The binder covers a patch of acetyl-CoA acetyltransferase from Corynebacterium where strands, loops and helices meet, a surface that mixes aromatic side chains with charged and polar ones. It is a 77-residue helical minibinder. Every structure and every effect on binding described here comes from computational prediction, and none is measured.

Target sequence: MFTPSPSLQRTLSTQTRALDPLEGRFGPGHRLPLPLRKDLPALALEFADWLTFSSLLSPTPSLRLQLTGAESLRGGRFRFRAELTDHASSGRGGAHEIVATGPVSACTQLLSRAGRGLEILTFRQVELHEATATFILAHHPHHHERAKWAFGFGATPQASIASAMSAAAHRIHG

Starting binder sequence: MMTYEEFKKEAKELFDEFVEILRREAKDPREFRRYVNWGKGLLREVVEKAKGGDPDSQLALFKAELRFLILRFRREQ

Predicted structure:
Amino acid sequence: MFTPSPSLQRTLSTQTRALDPLEGRFGPGHRLPLPLRKDLPALALEFADWLTFSSLLSPTPSLRLQLTGAESLRGGRFRFRAELTDHASSGRGGAHEIVATGPVSACTQLLSRAGRGLEILTFRQVELHEATATFILAHHPHHHERAKWAFGFGATPQASIASAMSAAAHRIHG
Amino acid sequence: MMTYEEFKKEAKELFDEFVEILRREAKDPREFRRYVNWGKGLLREVVEKAKGGDPDSQLALFKAELRFLILRFRREQ
């Protein structure tokens, strides 16, 4: 009654399945969230290299949202400050402020006000060597049949949320 | 909000620190060169993606990638 050696198990796994993109890029113990890993075949990303994977799921957004500050208010609310960078020159850019219960709510509302609304179905974060990656499955608030994965990196969890939500909004709205 | 020029400066500083760590700790000049070249490839990737994109996110990514390379380098020696 023997378990195959770690080396043999690794060899057999390599022959029958692709390496997890985060493990391949950042080393052992780093894995995509399970829901995204299960969707990779349907996304035609099971064997994609990192550049293909990241270019599809983390595109440069046409409207970039960044959280620049938060001030605690009473009742579990915060006043968030944000910057929008509008590469389509549609006048949505500049400094913004909103009261919300957290960074996800803040980003959702700010994007909605900019005509880039979305509804989050799945939200996951992973820690990578001194950075955070946020992964989001989302769809259009009125067209639920085309949910899309997106992700973003940040030096903090809040920064990664804004990056991921900007990418998601781009994938959903163009 | 980080500009592309600020990103390039910060990324170069991270890369130079990475090379210095490798230089100090390398036992094999071939492995030093291999890891320096690997880091150069990563730098090229994040510089290209930061153009007109999200420099802050690319800097965070690059920092994480270089940290992994340092850890791997130490383990393999």

In the starting model, the binder's third helix makes most of the contacts, running from Asp56 to Phe68 across the target's Gln66, Phe153, Phe26 and His129. Binder Glu45 and Glu65 form salt bridges with target Arg25, binder Asp54 with target Arg64, and binder Arg67 with target Glu130. Each trial makes a substitution in the template, meaning the best design so far, and is compared with it.

Trial 1 puts arginine in place of Lys63, on the binder's third helix, and predicted binding is stronger. Both side chains only graze target Glu130, so the direct contact does not explain the gain. The differences lie elsewhere: binder Lys49 gains a hydrogen bond to the backbone of target Ser58, and binder Asp54 and Ser57 gain hydrogen bonds to target Ser163. The substitution may let the binder settle slightly differently on the surface. Arg63 is carried into the template.

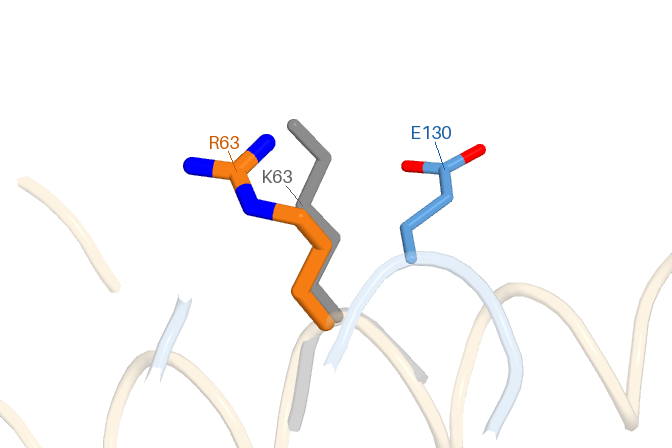
Arginine in place of binder Lys63 near target Glu130, with the old side chain in gray, the new one in orange and target residues in blue. Dashes in these pictures mark polar contacts in a single prediction; only those that persist from model to model count as bonds in the text.

In trial 2, glutamine in place of Trp38 on the second helix is predicted to be tolerated, scoring about level with the template. Neither residue keeps up a contact with the target, which probably explains why exchanging a large aromatic ring for a polar amide matters so little. The template retains Trp38.

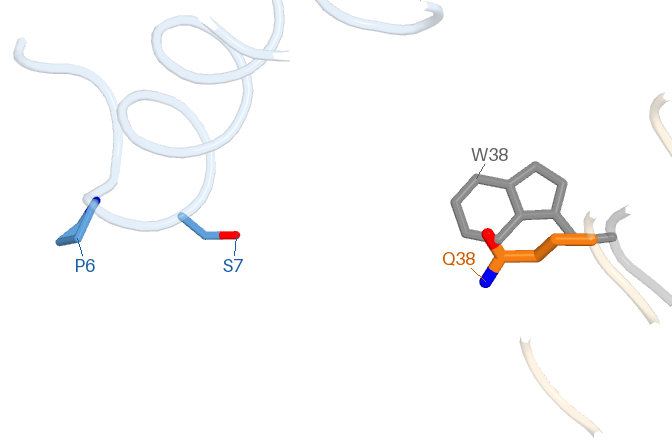
Glutamine in place of binder Trp38, with target Pro6 and Ser7.

Trial 3, serine in place of Glu45 on the second helix, is predicted to be severely damaging. The glutamate forms a salt bridge with target Arg25, whereas the serine variant cannot be placed on the target with confidence. Serine is short and uncharged, so loss of that charge pair is the likely cause. Glu45 stays.

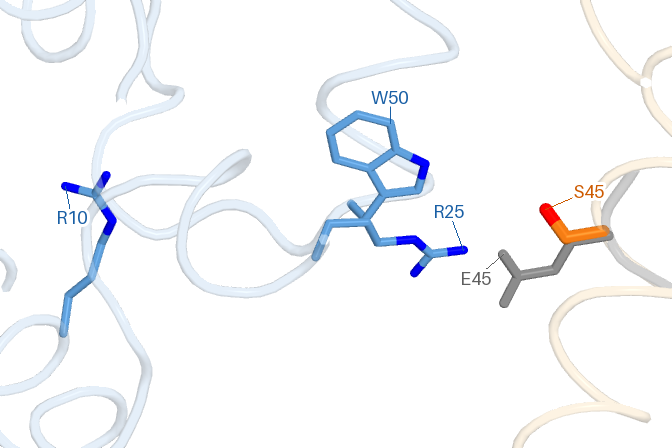
Serine in place of binder Glu45, with target Arg10, Arg25 and Trp50.

With leucine in place of Ala64 on the third helix, the design in trial 4 scores far below the template. The alanine's methyl group rests against target Phe26 and His129. The leucine variant has no reliable bound arrangement, so its contacts are unknown. A reasonable inference is that the helix lies too close to the target here to admit a larger, branched side chain. The alanine is kept.

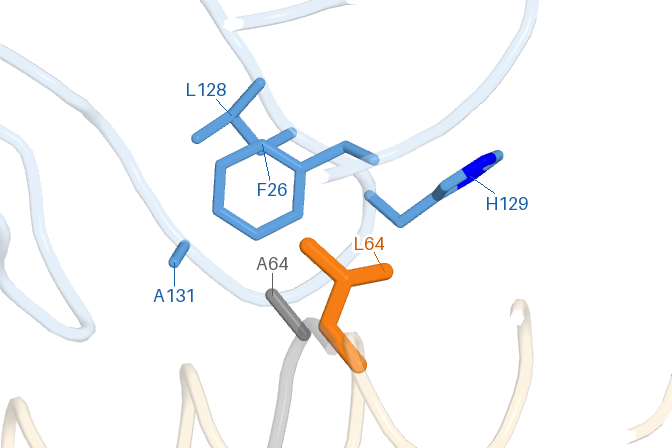
Leucine in place of binder Ala64, with target Phe26, Leu128, His129 and Ala131.

Trial 5 places methionine at Glu45 and underperforms in silico by a wide margin. Methionine has roughly the reach of glutamate but no charge with which to pair with target Arg25, and the model finds no convincing way to dock the variant. Together with the serine result, this suggests that length cannot stand in for the carboxylate. The template is unchanged.

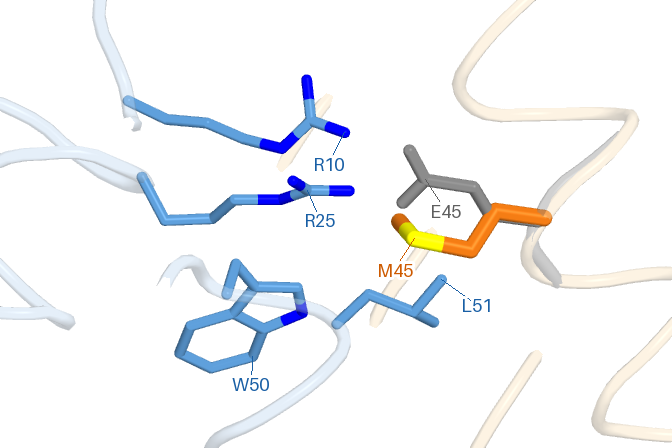
Methionine in place of binder Glu45, laid onto the earlier design's pose, with target Arg10, Arg25, Trp50 and Leu51.

Arginine in place of Glu65 on the third helix, in trial 6, is predicted to destabilize the complex greatly. The glutamate lies against target Arg25 and Phe26 and forms a salt bridge with Arg25. After the substitution, the binder's position is uncertain. Reversing the charge would remove an attraction and set a positive group beside the target's arginine, though this trial cannot separate those effects from that of the added bulk. Glu65 remains.

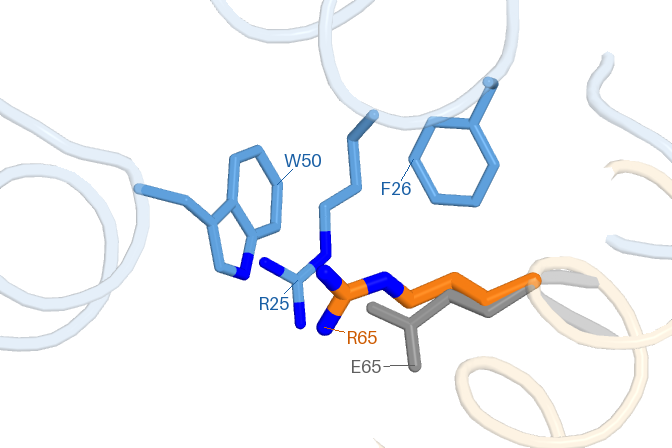
Arginine in place of binder Glu65, laid onto the earlier design's pose, with target Arg25, Phe26 and Trp50.

Trial 7 introduces aspartate in place of Met2, in the binder's N-terminal loop, and predicted binding is essentially unchanged. The methionine only brushes target Arg64, and the aspartate makes no lasting contact, despite a charge that could complement an arginine. Elsewhere, binder Pro55 comes to rest on target Arg64 and binder Ala60 on target Phe153, with no net benefit. Position 2 appears peripheral, and the template keeps its methionine.

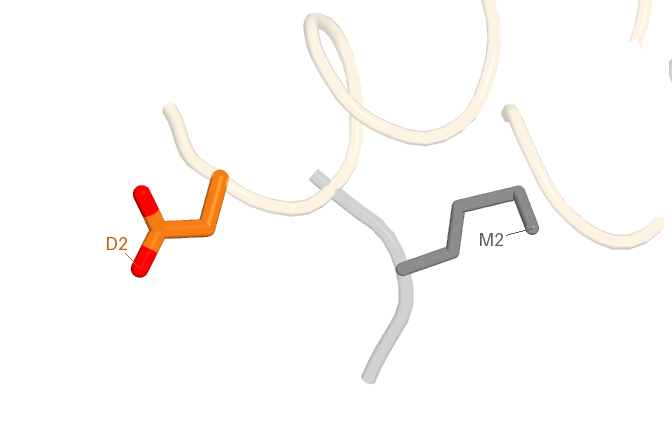
Aspartate in place of binder Met2, with the old binder laid onto the new pose and no target residue near enough to be drawn.

In trial 8, serine in place of Lys49 on the second helix scores far below the template. The lysine donates a hydrogen bond to the backbone of target Ser58, a contact that appeared in trial 1, while the serine variant yields no trustworthy complex. Lysine's long chain can carry an amino group out to the target loop, and serine probably falls short. The loss of positive charge may also contribute. Lys49 is retained.

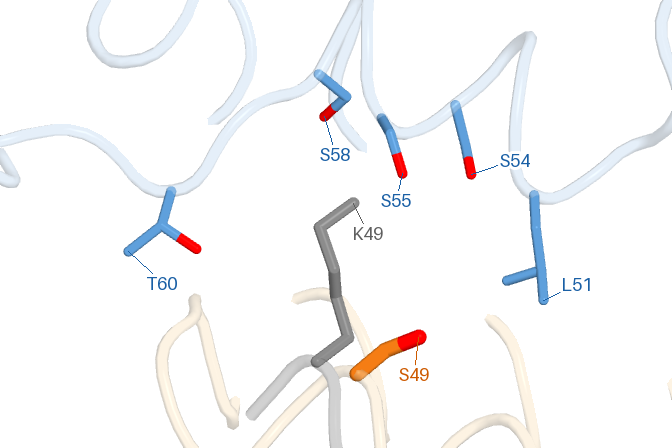
Serine in place of binder Lys49, with target Leu51, Ser54, Ser55, Ser58 and Thr60.

Leucine in place of Arg72, late in the third helix, makes predicted binding weaker in trial 9. Neither side chain has a persistent contact with the target, so the contacts leave this result unexplained. An effect on the binder's own helix or overall charge is possible. The substitution is dropped.

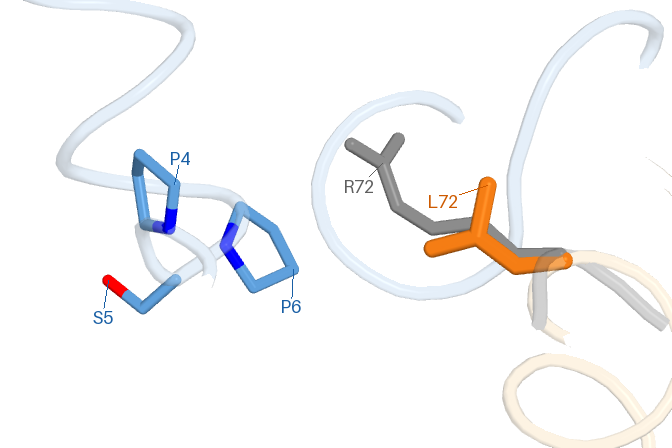
Leucine in place of binder Arg72, with target Pro4, Ser5 and Pro6.

Trial 10 has phenylalanine in place of Glu45 and is predicted to be highly damaging. An aromatic ring can in principle stack against an arginine, but here the salt bridge with target Arg25 gives way to a complex that cannot be modelled with confidence. Small polar, flexible hydrophobic and aromatic replacements have now all fared much worse than glutamate. Their shared lack of negative charge is the simplest explanation, and Glu45 stays in the template.

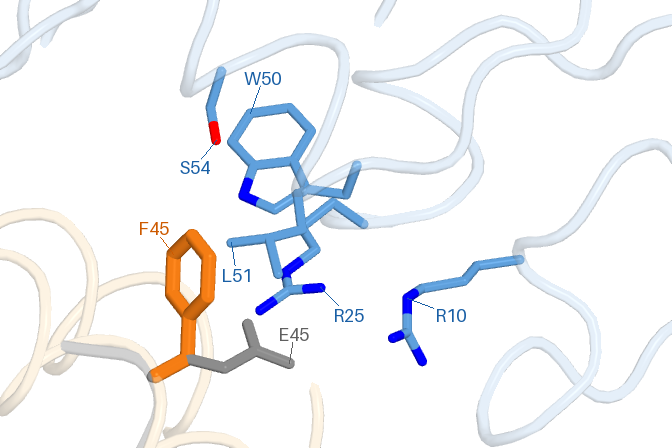
Phenylalanine in place of binder Glu45, laid onto the earlier design's pose, with target Arg10, Arg25, Trp50, Leu51 and Ser54.

Trial 11 has lysine in place of Arg67 on the third helix and outperforms the template in silico. Like the arginine, the lysine lies against target His129 and forms a salt bridge with target Glu130. The contacts therefore do not show why it is preferred, although its compact amino group may fit beside this loop more easily than a broad guanidinium group. Lys67 joins Arg63 in the template.

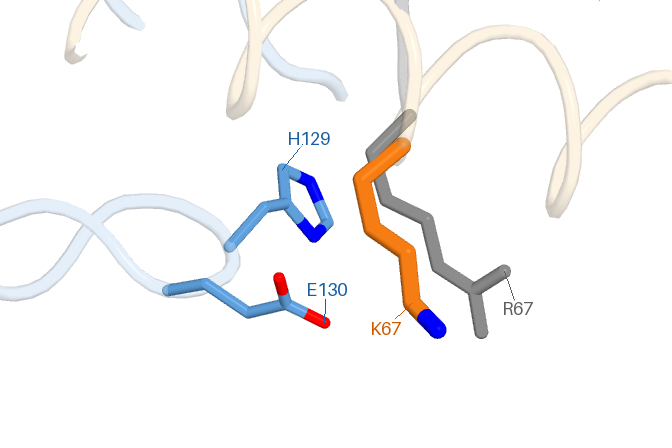
Lysine in place of binder Arg67, with target His129 and Glu130.

Serine in place of Ala64, in trial 12, is predicted to destabilize the complex. The serine keeps the contact with target Phe26 but exchanges packing on target His129 for a hydrogen bond to that residue's backbone. Binder Arg63 also comes to lie against target Glu130. The new hydrogen bond may not repay the cost of removing water from a hydroxyl group, and serine is less suited to a helix than alanine. Read alongside the larger loss with leucine, this points to a site that prefers a side chain both small and nonpolar. Ala64 is kept.

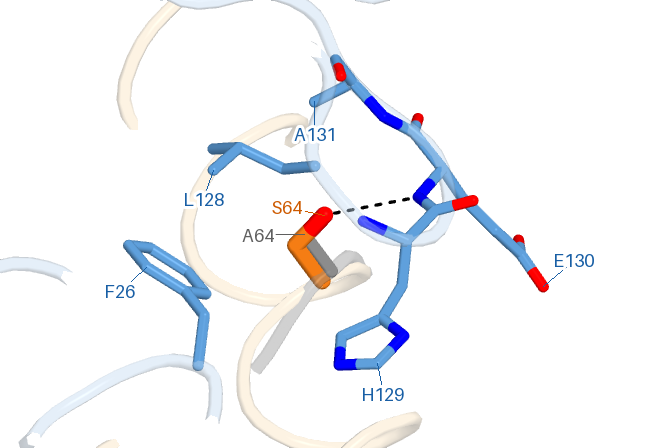
Serine in place of binder Ala64, with target Phe26, Leu128, His129, Glu130 and Ala131.

Trial 13 brings tyrosine in place of Phe68 on the third helix and is predicted to be highly advantageous. Both rings sit against target Arg25, Phe26, Gly27 and His129. No new hydrogen bond is seen, so the contacts do not account for so large a gain. One possibility is that the hydroxyl suits the partly polar surroundings while the ring preserves the packing. Tyr68 is carried forward.

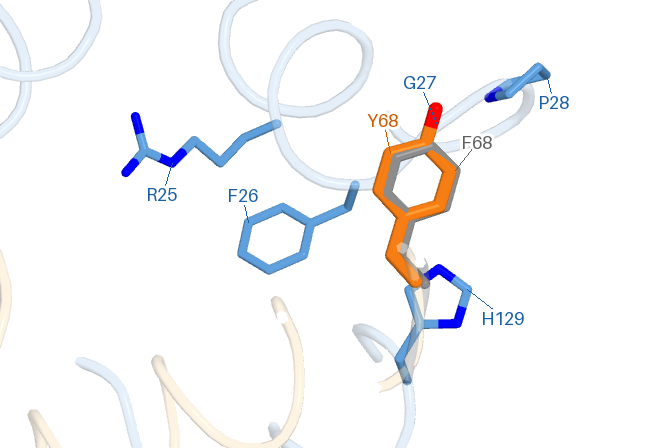
Tyrosine in place of binder Phe68, with target Arg25, Phe26, Gly27, Pro28 and His129.

In trial 14, isoleucine in place of Leu61 on the third helix scores below the template. Leucine touches both Phe26 and Phe153 of the target, whereas isoleucine holds on to Phe153 alone. The isomers are alike in size and hydrophobicity, so shape is the probable cause: isoleucine branches nearer the backbone and seems unable to span the aromatic pair. The template keeps Leu61.

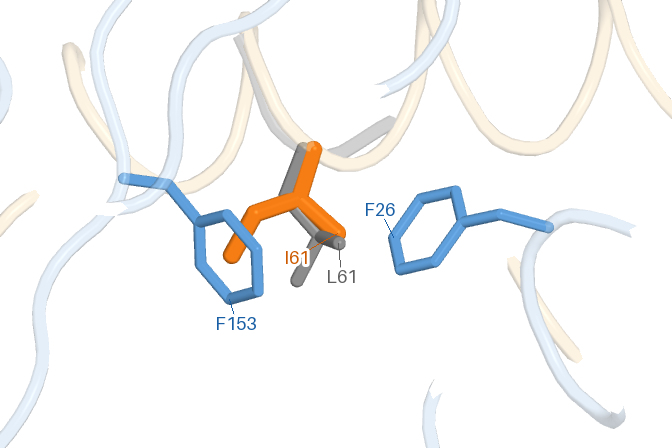
Isoleucine in place of binder Leu61, with target Phe26 and Phe153.

With isoleucine in place of Asp56, at the start of the third helix, predicted binding in trial 15 is much weaker. The aspartate's hydrogen bond to target Gln66 becomes a simple packing contact. Binder Ala60 also loses its contact with target Ala155, and a hydrogen bond from binder Asp54 to target Ser163, which had lapsed in the template, returns without offsetting the losses. The glutamine's amide probably needs a polar partner, and aspartate is also well suited to the first turn of a helix. Asp56 stays.

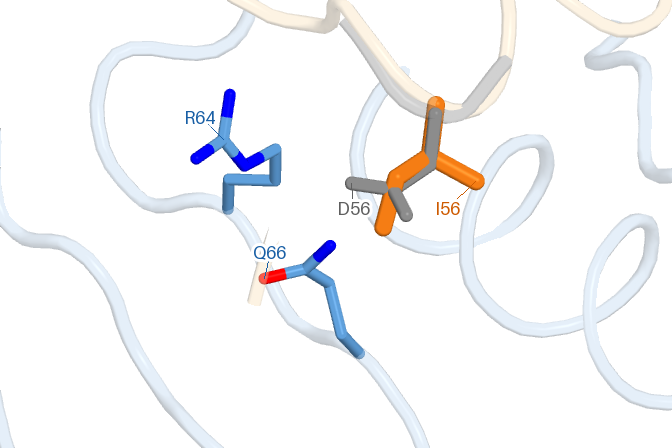
Isoleucine in place of binder Asp56, with target Arg64 and Gln66.

The best design overall is the one from trial 13, with arginine in place of Lys63, lysine in place of Arg67 and tyrosine in place of Phe68. It scores far above the starting design, and its interface is predicted with confidence.

Final binder sequence: MMTYEEFKKEAKELFDEFVEILRREAKDPREFRRYVNWGKGLLREVVEKAKGGDPDSQLALFRAELKYLILRFRREQ

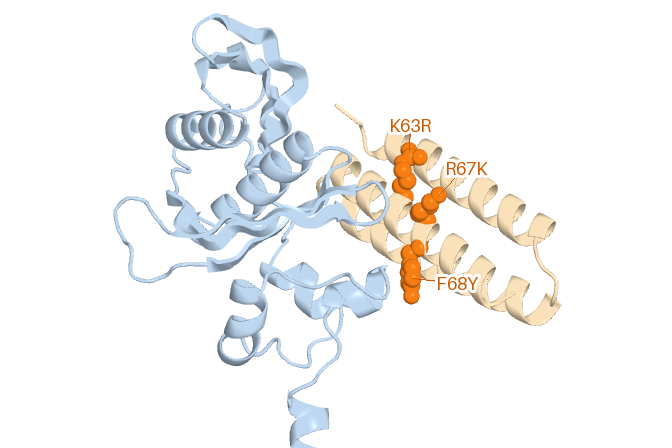
The whole final complex, with the target in pale blue, the binder in pale orange and the side chains that differ from the start as orange spheres.

For this target, the predictions favor a helix with closely fitted side chains over the aromatic patch. Binder position 61 does best with leucine spanning target Phe26 and Phe153, and position 64 with a small, nonpolar alanine against Phe26. Position 68 prefers tyrosine to phenylalanine along target Arg25, Phe26, Gly27 and His129.

Around that patch, the predictions favor matched polar groups: glutamates at binder positions 45 and 65 for target Arg25, lysine at 67 for target Glu130, lysine at 49 for the backbone of target Ser58, and aspartate at 56 for target Gln66. Arginine is preferred at 63 and 72, although it has little or no direct contact there, while positions 2 and 38 tolerate the substitutions tried. The changes to avoid are removing or reversing the negative charges facing Arg25, shortening Lys49, making position 56 hydrophobic, moving the branch point at 61, and adding bulk or polarity at 64.